The target is a CS domain-containing protein from Pseudomonadota.

Target sequence (residues named without a prefix): MSWAQSTGHIGHGGGSDGASCIKAKISRFKPEHLATVAPGSEFSFAASGSNGPGHIHVSIKQQPIDVTFEDKETFYLVKGKLPDGIKNTVVRISVMLKSKVSKCDAEDGWLLKVSE

Starting antibody Fv (heavy chain H: and light chain L:, each numbered sequentially): VH: QVQLVQSGAEVKKPGSSVKVSCKASGYTSYDETISWVRQAPGQGLEWIGGIDVYRGKANYNAKFQGRVTITVDKSTTTAYMELSSLRSEDTAVYFCARVIFNEDGYQDVVWGQGTTVTVSS VL: DIQMTQSPSSLSASVGDRVTITCKASQSIYNFLAWYQQKPGKAPKFLIYAASNRASGVPDRFSGSGSGTDFTLTISSLQPEDFATYFCQQTYSHTYTFGQGTKLEIK

In silico complex, binder last:
């Protein structure tokens, strides 16, 4: 039902009032979108506009993924690892970013090809 | 089902350019790519290039680098392939294909109907 | 670029036959291989992804196998609608190279 109604990427576009909040987003995907990697490979991204580490949630196949955070003053560098059981497939690394104000929240992610 | 509708047949002179369009009924996720593939009469399939719809990054077969530009207009859900400096060996049917990945790792490929491009003097 | 070589180039078979078509990559592509069916004047039809997974709506008489460099498409009991040209495609790298095709003809 909801798939038939979906028409594009899910970017939570709560409006920004400029000075009131920074829209949450991810960037600097590593490995790049649709890169081929080995099972258990590390991944990273930059998260900005988030309300801190407790508000950055990463999942793969709807399972929560443990990640580490490095505070870079204006963004967090987030790092994780693909579960070892994921191989011979394409997976999405899904990210939910909670901002200080809900209108600036975001959902984002990217794909990796995972070899054997 | 997502449908892809391509622009009509083109007859071109050598040295000119052609721009083929590929309209989708909508892009359902940011995990989609549009690929372009051609088939000369009696020949196999040749990958030209593709574009990541959401991120706008295109990749090209080196054979066509410098002559081909692939773009997407997300507001009209239309991808374009422009091939310049046409030669008679560019005569082919040009297909677009939408490659879709879901979160469970399943893949699907939906093809357009094809656009015949004829290059003749 | 990764070269994809199909065998045979053409094949004659009868309805009910078991048919195998092979595809060889010039380097390991793991399981990142797709198969397509194409009838004259039509766009290709997606059959198999990731070497062995049938696309939606593909009859179970079609199966794919292999990994690394050597791949096989098998049709277990050939039907009249299966006479077509079959293409493999590597989906490992961003260049997405096709095999040259195998034409399956009625005997």
């Amino acid at each position: 039902m909801s798939w038939a109604q979906s028409t594009g990427h899910i970017g939570h576009g709560g409006g920004s009032d400029g000075a009131s909040c920074i829209k949450a987003k991810i960037s600097r995907f590593k490995p790049e979108h649709l890169a081929t990697v080995a099972p258990g490979s590390e991944f990273s991204f930059a998260a900005s506009g988030s309300n801190g580490p407790g508000h950055i949630h990463v999942s793969i196949k709807q399972q929560p993924i443990d990640v580490t955070f490095e505070d870079k003053e204006t963004f967090y560098l987030v790092k994780g690892k693909l579960p070892d059981g994921i191989k011979n497939t394409v997976v999405r690394i899904s990210v939910m970013l909670k901002s200080k104000v809900s209108k600036c929240d975001a959902e984002d992610g990217w794909l990796l090809k995972v070899s054997e | 089902q997502v449908q892809l509708v391509q622009s009509g047949a083109e007859v071109k002179k050598p040295g000119s350019s052609v721009k083929v369009s590929c309209k989708a009924s909508g892009y359902t996720s940011y995990d989609e790519t549009i690929s372009w593939v051609r088939q000369a009469p009696g020949q196999g399939l040749e990958w030209i290039g593709g574009i990541d719809v959401y991120r706008g990054k295109a990749n090209y077969n080196a054979k066509f680098q410098g002559r081909v530009t692939i773009t997407v207009d997300k507001s009209t859900t239309t991808a374009y392939m422009e091939l310049s400096s046409l030669r008679s060996e560019d005569t082919a049917v040009y297909f677009c294909a939408r490659v879709i990945f879901n979160e469970d790792g399943y893949q699907d490929v939906v093809w357009g109907q094809g656009t015949t491009v004829t290059v003749s003097s | 670029d990764i070269q994809m070589t199909q065998s045979p180039s053409s094949l004659s078979a009868s309805v009910g036959d078991r048919v195998t078509i092979t595809c060889k990559a010039s380097q390991s592509i793991y399981n990142f291989l797709a198969w397509y069916q194409q009838k004259p004047g039509k766009a290709p039809k997606f059959l198999i992804y990731a070497a062995s997974n049938r696309a939606s709506g593909v009859p179970d008489r079609f199966s794919g196998s292999g990994s690394g460099t050597d791949f096989t498409l098998t049709i277990s009991s050939l039907q009249p609608e299966d006479f077509a040209t079959y293409f493999c495609q590597q989906t490992y790298s961003h260049t997405y190279t096709f095999g040259q095709g195998t034409k399956l003809e009625i005997k």

Every structure here, and every call on whether an edit strengthens, weakens or preserves binding, is computed rather than measured.

## Mutant 1: H:Asp31

Changing H:aspartate 31 to glutamine is likely a setback. In CDR-H1 of the starting design, the aspartate forms a salt bridge with the target's Arg92 and rests against Leu111. The mutant cannot be placed reliably, but losing the negative charge opposite Arg92 is a plausible cause. The start remains the working design.

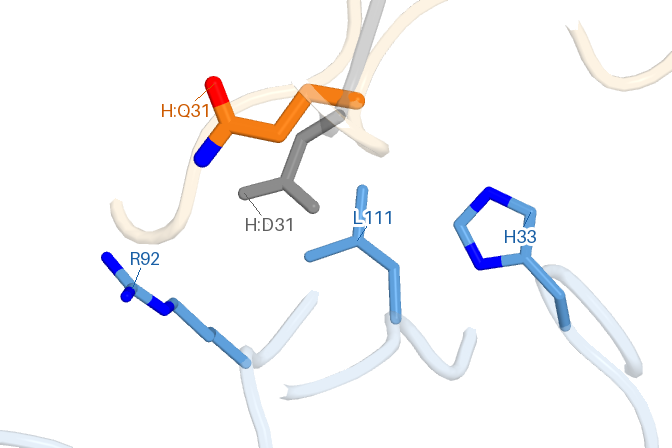
H:aspartate 31 to glutamine, with the old side chain in gray, the new one in orange, and target His33, Arg92 and Leu111 in blue. Dashes in these pictures mark polar contacts in a single prediction; the discussion ignores those that don't recur across predictions.

## Mutant 2: H:Ser29 and L:Tyr96

If we changed H:serine 29 to isoleucine and L:tyrosine 96 to tryptophan, predicted binding would be compromised. The serine has no stable target contact, while the CDR-L3 tyrosine hydrogen-bonds to Lys113. Tryptophan is bulkier and lacks the hydroxyl, but with two edits and no dependable pose, neither can be singled out.

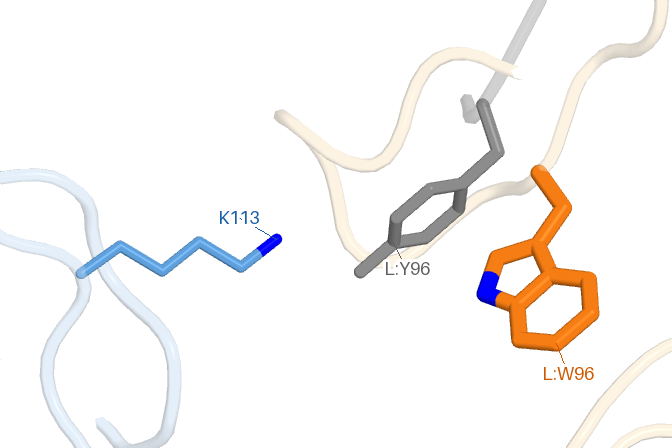
L:tyrosine 96 to tryptophan, with target Lys113.

## Mutant 3: H:Asp52 and H:Gln107

The prediction for H:aspartate 52 to glutamate with H:glutamine 107 to arginine is a large setback. H:Asp52 in CDR-H2 lies against His33, and H:Gln107 in CDR-H3 makes no lasting contact. The longer acid may fit poorly, or the arginine may disturb its loop; the mutant's placement is too uncertain to tell.

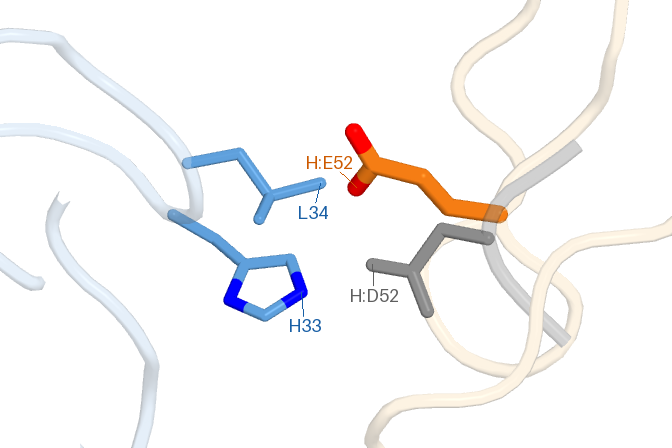
H:aspartate 52 to glutamate, with target His33 and Leu34.

## Mutant 4: L:His94 and L:Tyr96

The computed binding call for L:histidine 94 to tryptophan with L:tyrosine 96 to glutamine is a loss. In the working design, these CDR-L3 residues touch Leu34 and hydrogen-bond to Lys113, respectively. No trustworthy pose emerges afterward. Tryptophan might crowd the first site, and glutamine might fall short of the second.

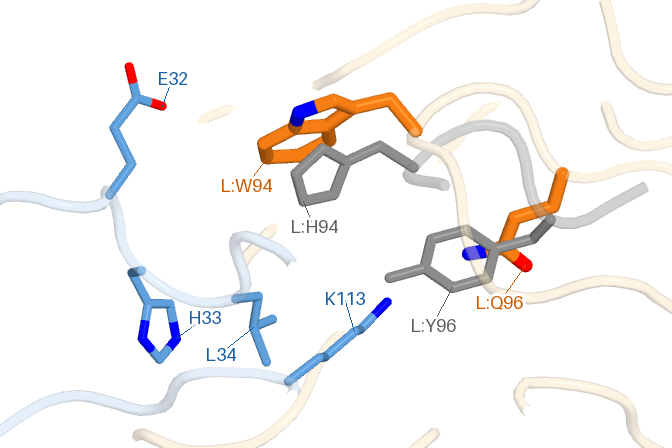
L:histidine 94 to tryptophan and L:tyrosine 96 to glutamine, with target Glu32, His33, Leu34 and Lys113.

## Mutant 5: H:Arg55

The H:arginine 55 to aspartate mutant shows far poorer predicted binding. This CDR-H2 arginine lies against Phe29, His33 and Trp110 and hydrogen-bonds to the Gly109 backbone. Its flat, positive guanidinium group suits both aromatic rings and backbone carbonyls. The new contacts are unresolved, but a short, negative aspartate can probably fill neither role.

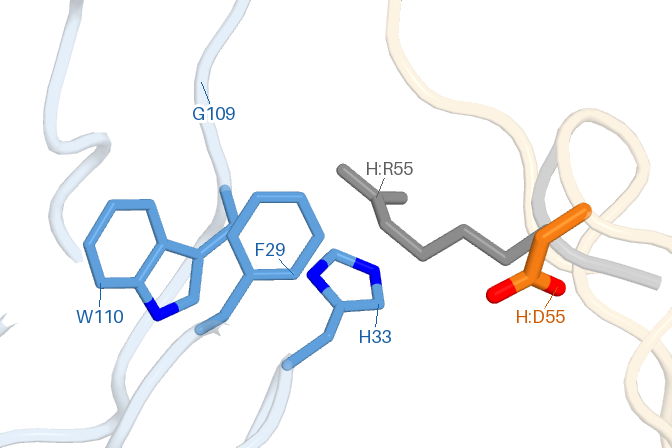
H:arginine 55 to aspartate, laid onto the working design's pose, with target Phe29, His33, Gly109 and Trp110.

## Mutant 6: H:Gly105 and L:Phe32

With H:glycine 105 to glutamate and L:phenylalanine 32 to serine, expected binding heads sharply downward. The CDR-H3 glycine only grazes Thr89 and Val90, while the CDR-L1 phenylalanine covers Lys113, Val114 and Ser115. The mutant has no convincing placement. Serine gives up a broad nonpolar surface and glutamate adds bulk and charge near the target, so either could hurt.

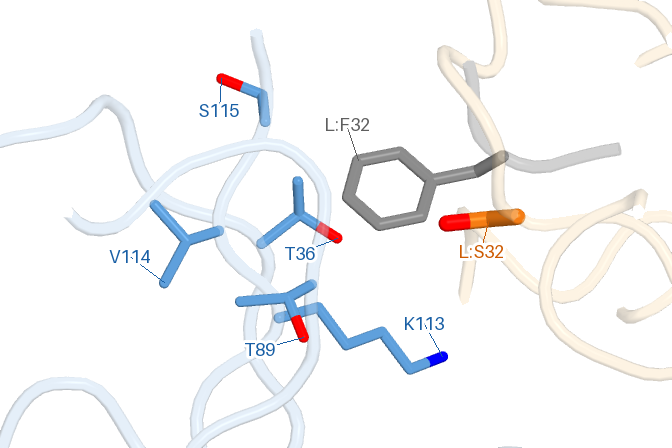
L:phenylalanine 32 to serine, with target Lys113, Val114 and Ser115.

## Mutant 7: L:Tyr30

Changing L:tyrosine 30 to phenylalanine is likely a wash. Both rings sit against Ser115 and Glu116 at the end of the target chain, which suggests that the hydroxyl adds little at this CDR-L1 position. The working design keeps its tyrosine.

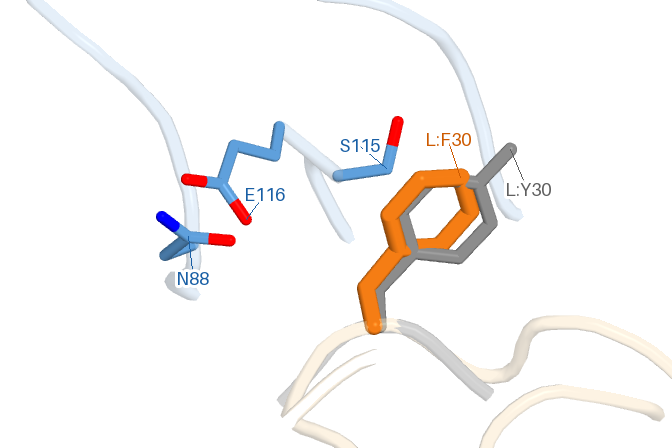
L:tyrosine 30 to phenylalanine, with target Asn88, Ser115 and Glu116.

## Mutant 8: H:Tyr30

If we changed H:tyrosine 30 to lysine, modelled binding would improve. The CDR-H1 tyrosine hydrogen-bonds to Arg92 and leans on it and Asp108. Lysine instead hydrogen-bonds to the Glu107 backbone, and its positive charge plausibly suits the acidic Glu107 and Asp108.

Elsewhere, H:Phe101 trades Leu111 for Lys113, and L:Asn31 lets go of Asn88, so the effect may not be purely local. H:Lys30 joins the working design.

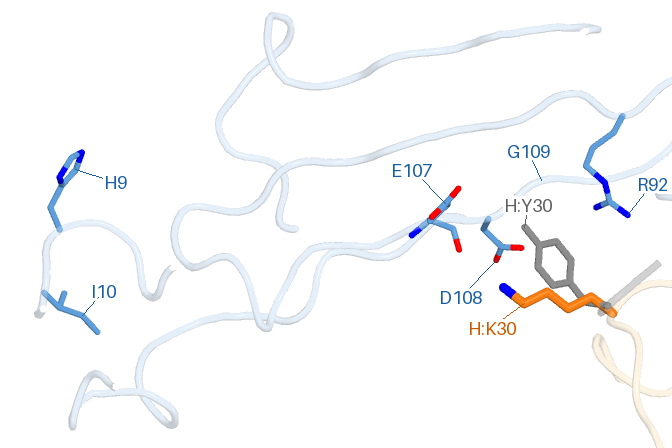
H:tyrosine 30 to lysine, with target Arg92, Glu107 and Asp108.

## Mutant 9: L:His94

For L:histidine 94 to leucine, the prediction is a neutral change. In the current working design, the histidine hydrogen-bonds to Glu32 and touches both Glu32 and Leu34. Leucine keeps the packing without the hydrogen bond, so that bond seems dispensable, or is offset by a better nonpolar fit. The edit is not carried forward from this mutant.

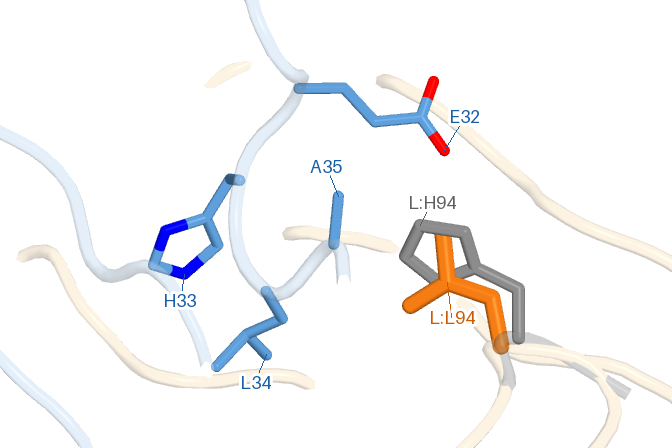
L:histidine 94 to leucine, with target Glu32, His33, Leu34 and Ala35.

## Mutant 10: H:Asn102

The computed binding call for H:asparagine 102 to arginine is a gain. Old and new residues alike only brush Val90 and Leu111, so direct contacts at this CDR-H3 position do not explain it. However, neighboring H:Glu103 gains a hydrogen bond to the Arg92 backbone, and L:Tyr30 exchanges Ser115 for Asn88. The loop may simply sit better. The working design takes on H:Arg102.

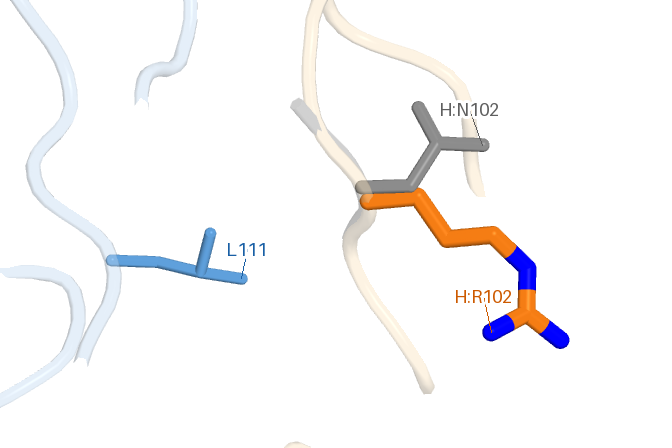
H:asparagine 102 to arginine, with target Leu111.

## Mutant 11: H:Arg102 and L:Tyr92

The mutant combining H:arginine 102 to glycine and L:tyrosine 92 to phenylalanine shows poorer predicted binding. Glycine still skims Val90 and Leu111. In CDR-L3, position 92 moves its packing and backbone hydrogen bond from Thr36 to Lys113, which L:Phe32 no longer touches.

H:Asp104 also loses its backbone pairing with Val90 and cedes its Lys61 salt bridge to H:Glu103. Glycine may loosen CDR-H3, though the two edits cannot be separated. Neither is kept.

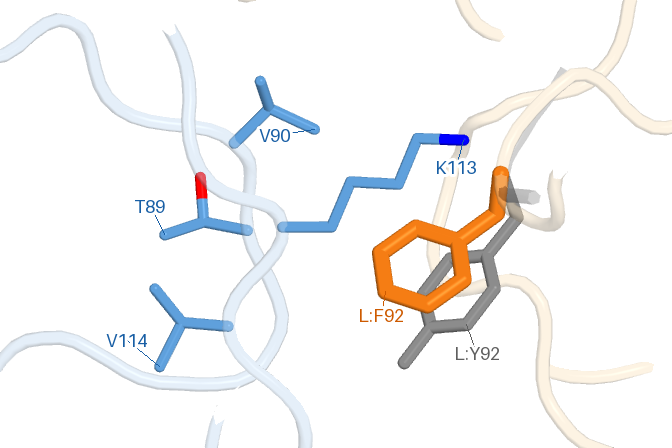
L:tyrosine 92 to phenylalanine, with the old binder laid onto the new pose beside target Thr89, Val90, Lys113 and Val114.

## Mutant 12: H:Phe101

Changing H:phenylalanine 101 to tyrosine sends expected binding steeply downward. The CDR-H3 phenylalanine contacts Leu34 and Lys113; tyrosine keeps Leu34 but leaves Lys113 for Val90 and Leu111. H:Glu103 also loses its Val91 contact and its hydrogen bond to the Arg92 backbone. The only addition is a hydroxyl, which is probably costly among nonpolar side chains and may displace the loop. Phenylalanine stays.

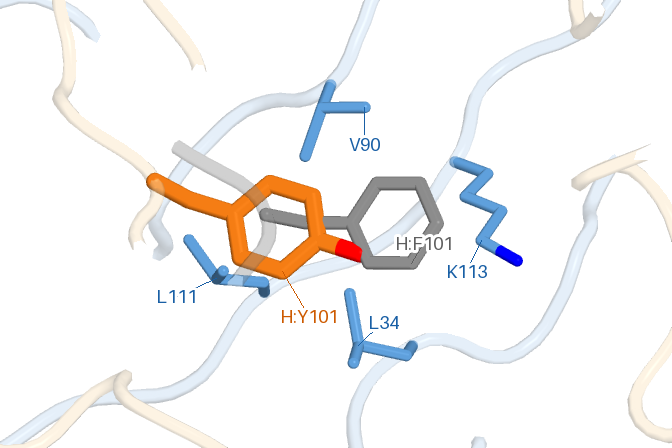
H:phenylalanine 101 to tyrosine, with target Leu34, Val90, Leu111 and Lys113.

## Mutant 13: H:Asp52 and H:Asp104

Pairing H:aspartate 52 to glycine with H:aspartate 104 to isoleucine is likely a major setback. H:Asp52 rests on His33, while H:Asp104 forms a salt bridge with Lys61 and pairs backbone to backbone with Val90. The mutant's pose is uncertain. Glycine removes a packing side chain and isoleucine removes a charge, and either or both could matter.

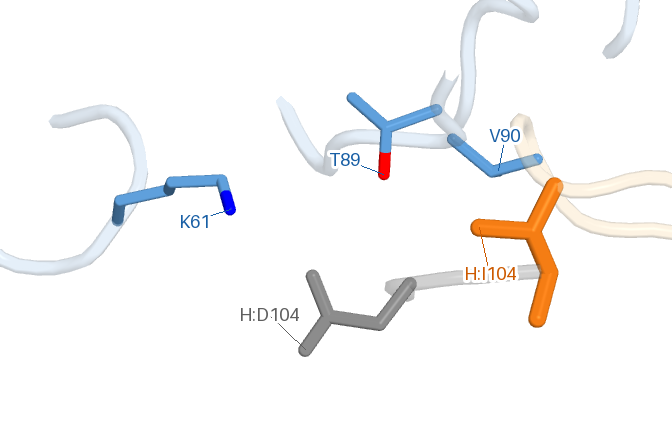
H:aspartate 104 to isoleucine, laid onto the working design's pose, with target Lys61, Thr89 and Val90.

## Mutant 14: H:Asp31 and L:Tyr30

If we changed H:aspartate 31 to histidine and L:tyrosine 30 to histidine, predicted binding would be badly compromised. H:His31 still touches Leu111 but offers Arg92 a hydrogen bond and packing in place of a salt bridge. L:His30 meets Ser115 and Glu116 instead of Asn88.

The whole pose shifts, separating H:Arg55 from His33 and breaking the salt bridge between H:Lys57 and Glu32. A need for negative charge at H:31 would fit this result and mutant 1, although the light-chain edit may contribute.

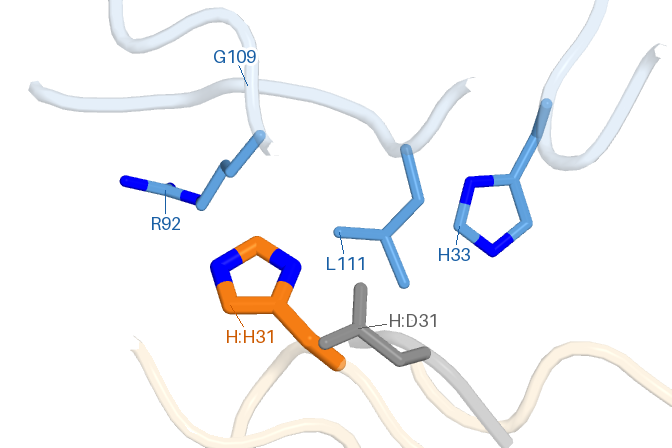
H:aspartate 31 to histidine, with target His33, Arg92, Gly109 and Leu111.

## Mutant 15: L:Tyr30 and L:His94

The prediction for L:tyrosine 30 to threonine with L:histidine 94 to leucine is an improvement. Where tyrosine touches only Asn88, the smaller threonine also meets Ser115 and Glu116, and nearby L:Phe32 picks up Val114. Leucine replaces the hydrogen bond to Glu32 with packing against Glu32 and Leu34.

A compact residue may let CDR-L1 settle closer. Leucine alone is neutral in mutant 9, which hints at the threonine, but that comparison lacks H:Arg102 and threonine is never tested alone. Both edits enter the working design.

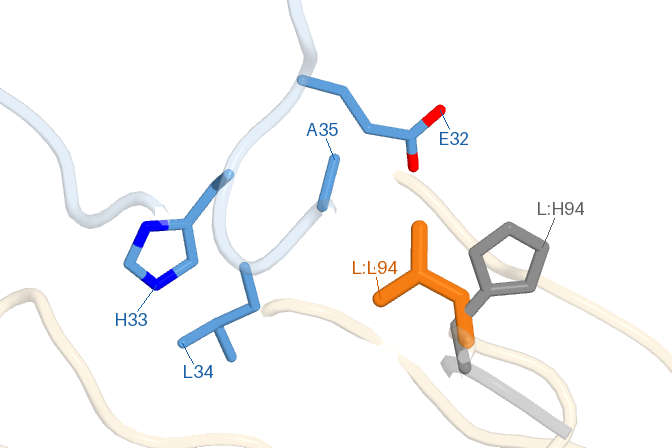
L:histidine 94 to leucine, with target Glu32, His33, Leu34 and Ala35.

## Mutant 16: L:Phe32 and L:Thr91

The computed binding call for L:phenylalanine 32 to glycine with L:threonine 91 to tyrosine is a loss. Glycine keeps none of the ring's contacts with Val90, Lys113 and Val114. Position 91 retains its backbone hydrogen bond to Lys113, but L:Tyr96 loses its own bond to that lysine, and L:Thr30 leaves Asn88. The missing ring, the added bulk or both may be responsible, and neither edit is kept.

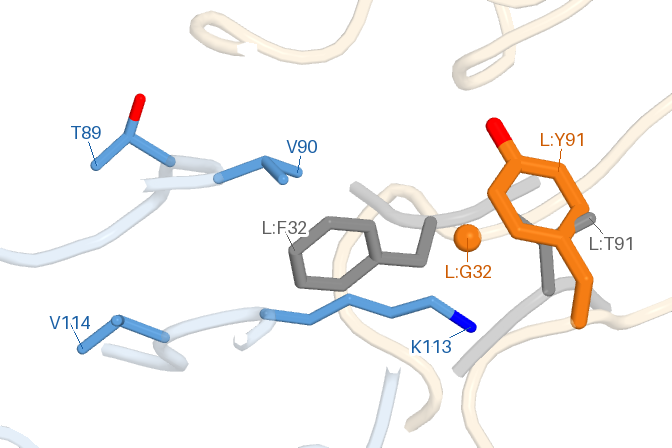
L:phenylalanine 32 to glycine and L:threonine 91 to tyrosine, with target Thr89, Val90, Lys113 and Val114.

## What the predictions favor

The best design overall is mutant 15, which is predicted to bind far better than the start. It carries H:tyrosine 30 to lysine, H:asparagine 102 to arginine, L:tyrosine 30 to threonine and L:histidine 94 to leucine.

Final sequence: VH: QVQLVQSGAEVKKPGSSVKVSCKASGYTSKDETISWVRQAPGQGLEWIGGIDVYRGKANYNAKFQGRVTITVDKSTTTAYMELSSLRSEDTAVYFCARVIFREDGYQDVVWGQGTTVTVSS VL: DIQMTQSPSSLSASVGDRVTITCKASQSITNFLAWYQQKPGKAPKFLIYAASNRASGVPDRFSGSGSGTDFTLTISSLQPEDFATYFCQQTYSLTYTFGQGTKLEIK

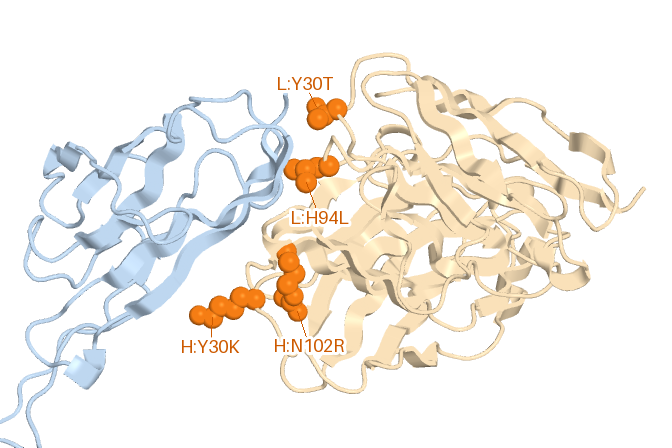
The final complex, with the target in pale blue, the binder in pale orange and the side chains that differ from the start as orange spheres.

On the heavy chain, single edits give the clearest guidance. The predictions favor an acid at H:31 facing Arg92, arginine at H:55 against Phe29, His33 and the Gly109 backbone, and phenylalanine at H:101 by Leu34 and Lys113. They also prefer lysine at H:30 and arginine at H:102, although neither is a main contact in the final model. That model also pairs H:Lys57 with Glu32 and ties H:Glu103 and H:Asp104 to the target's backbone at Arg92 and Val90.

On the light chain, the evidence comes mostly from paired edits. The favored arrangement surrounds Lys113 with the L:Phe32 ring and hydrogen bonds from L:Tyr96 and the L:Thr91 backbone, while L:Tyr92 holds Thr36. Compact threonine at L:30 together with leucine at L:94 completes the packing.

The predictions argue against neutralizing H:Asp31, making H:55 acidic or adding a hydroxyl to H:Phe101. With less certainty, they also discourage shrinking L:Phe32 or replacing L:Tyr96, H:Asp52 or H:Asp104.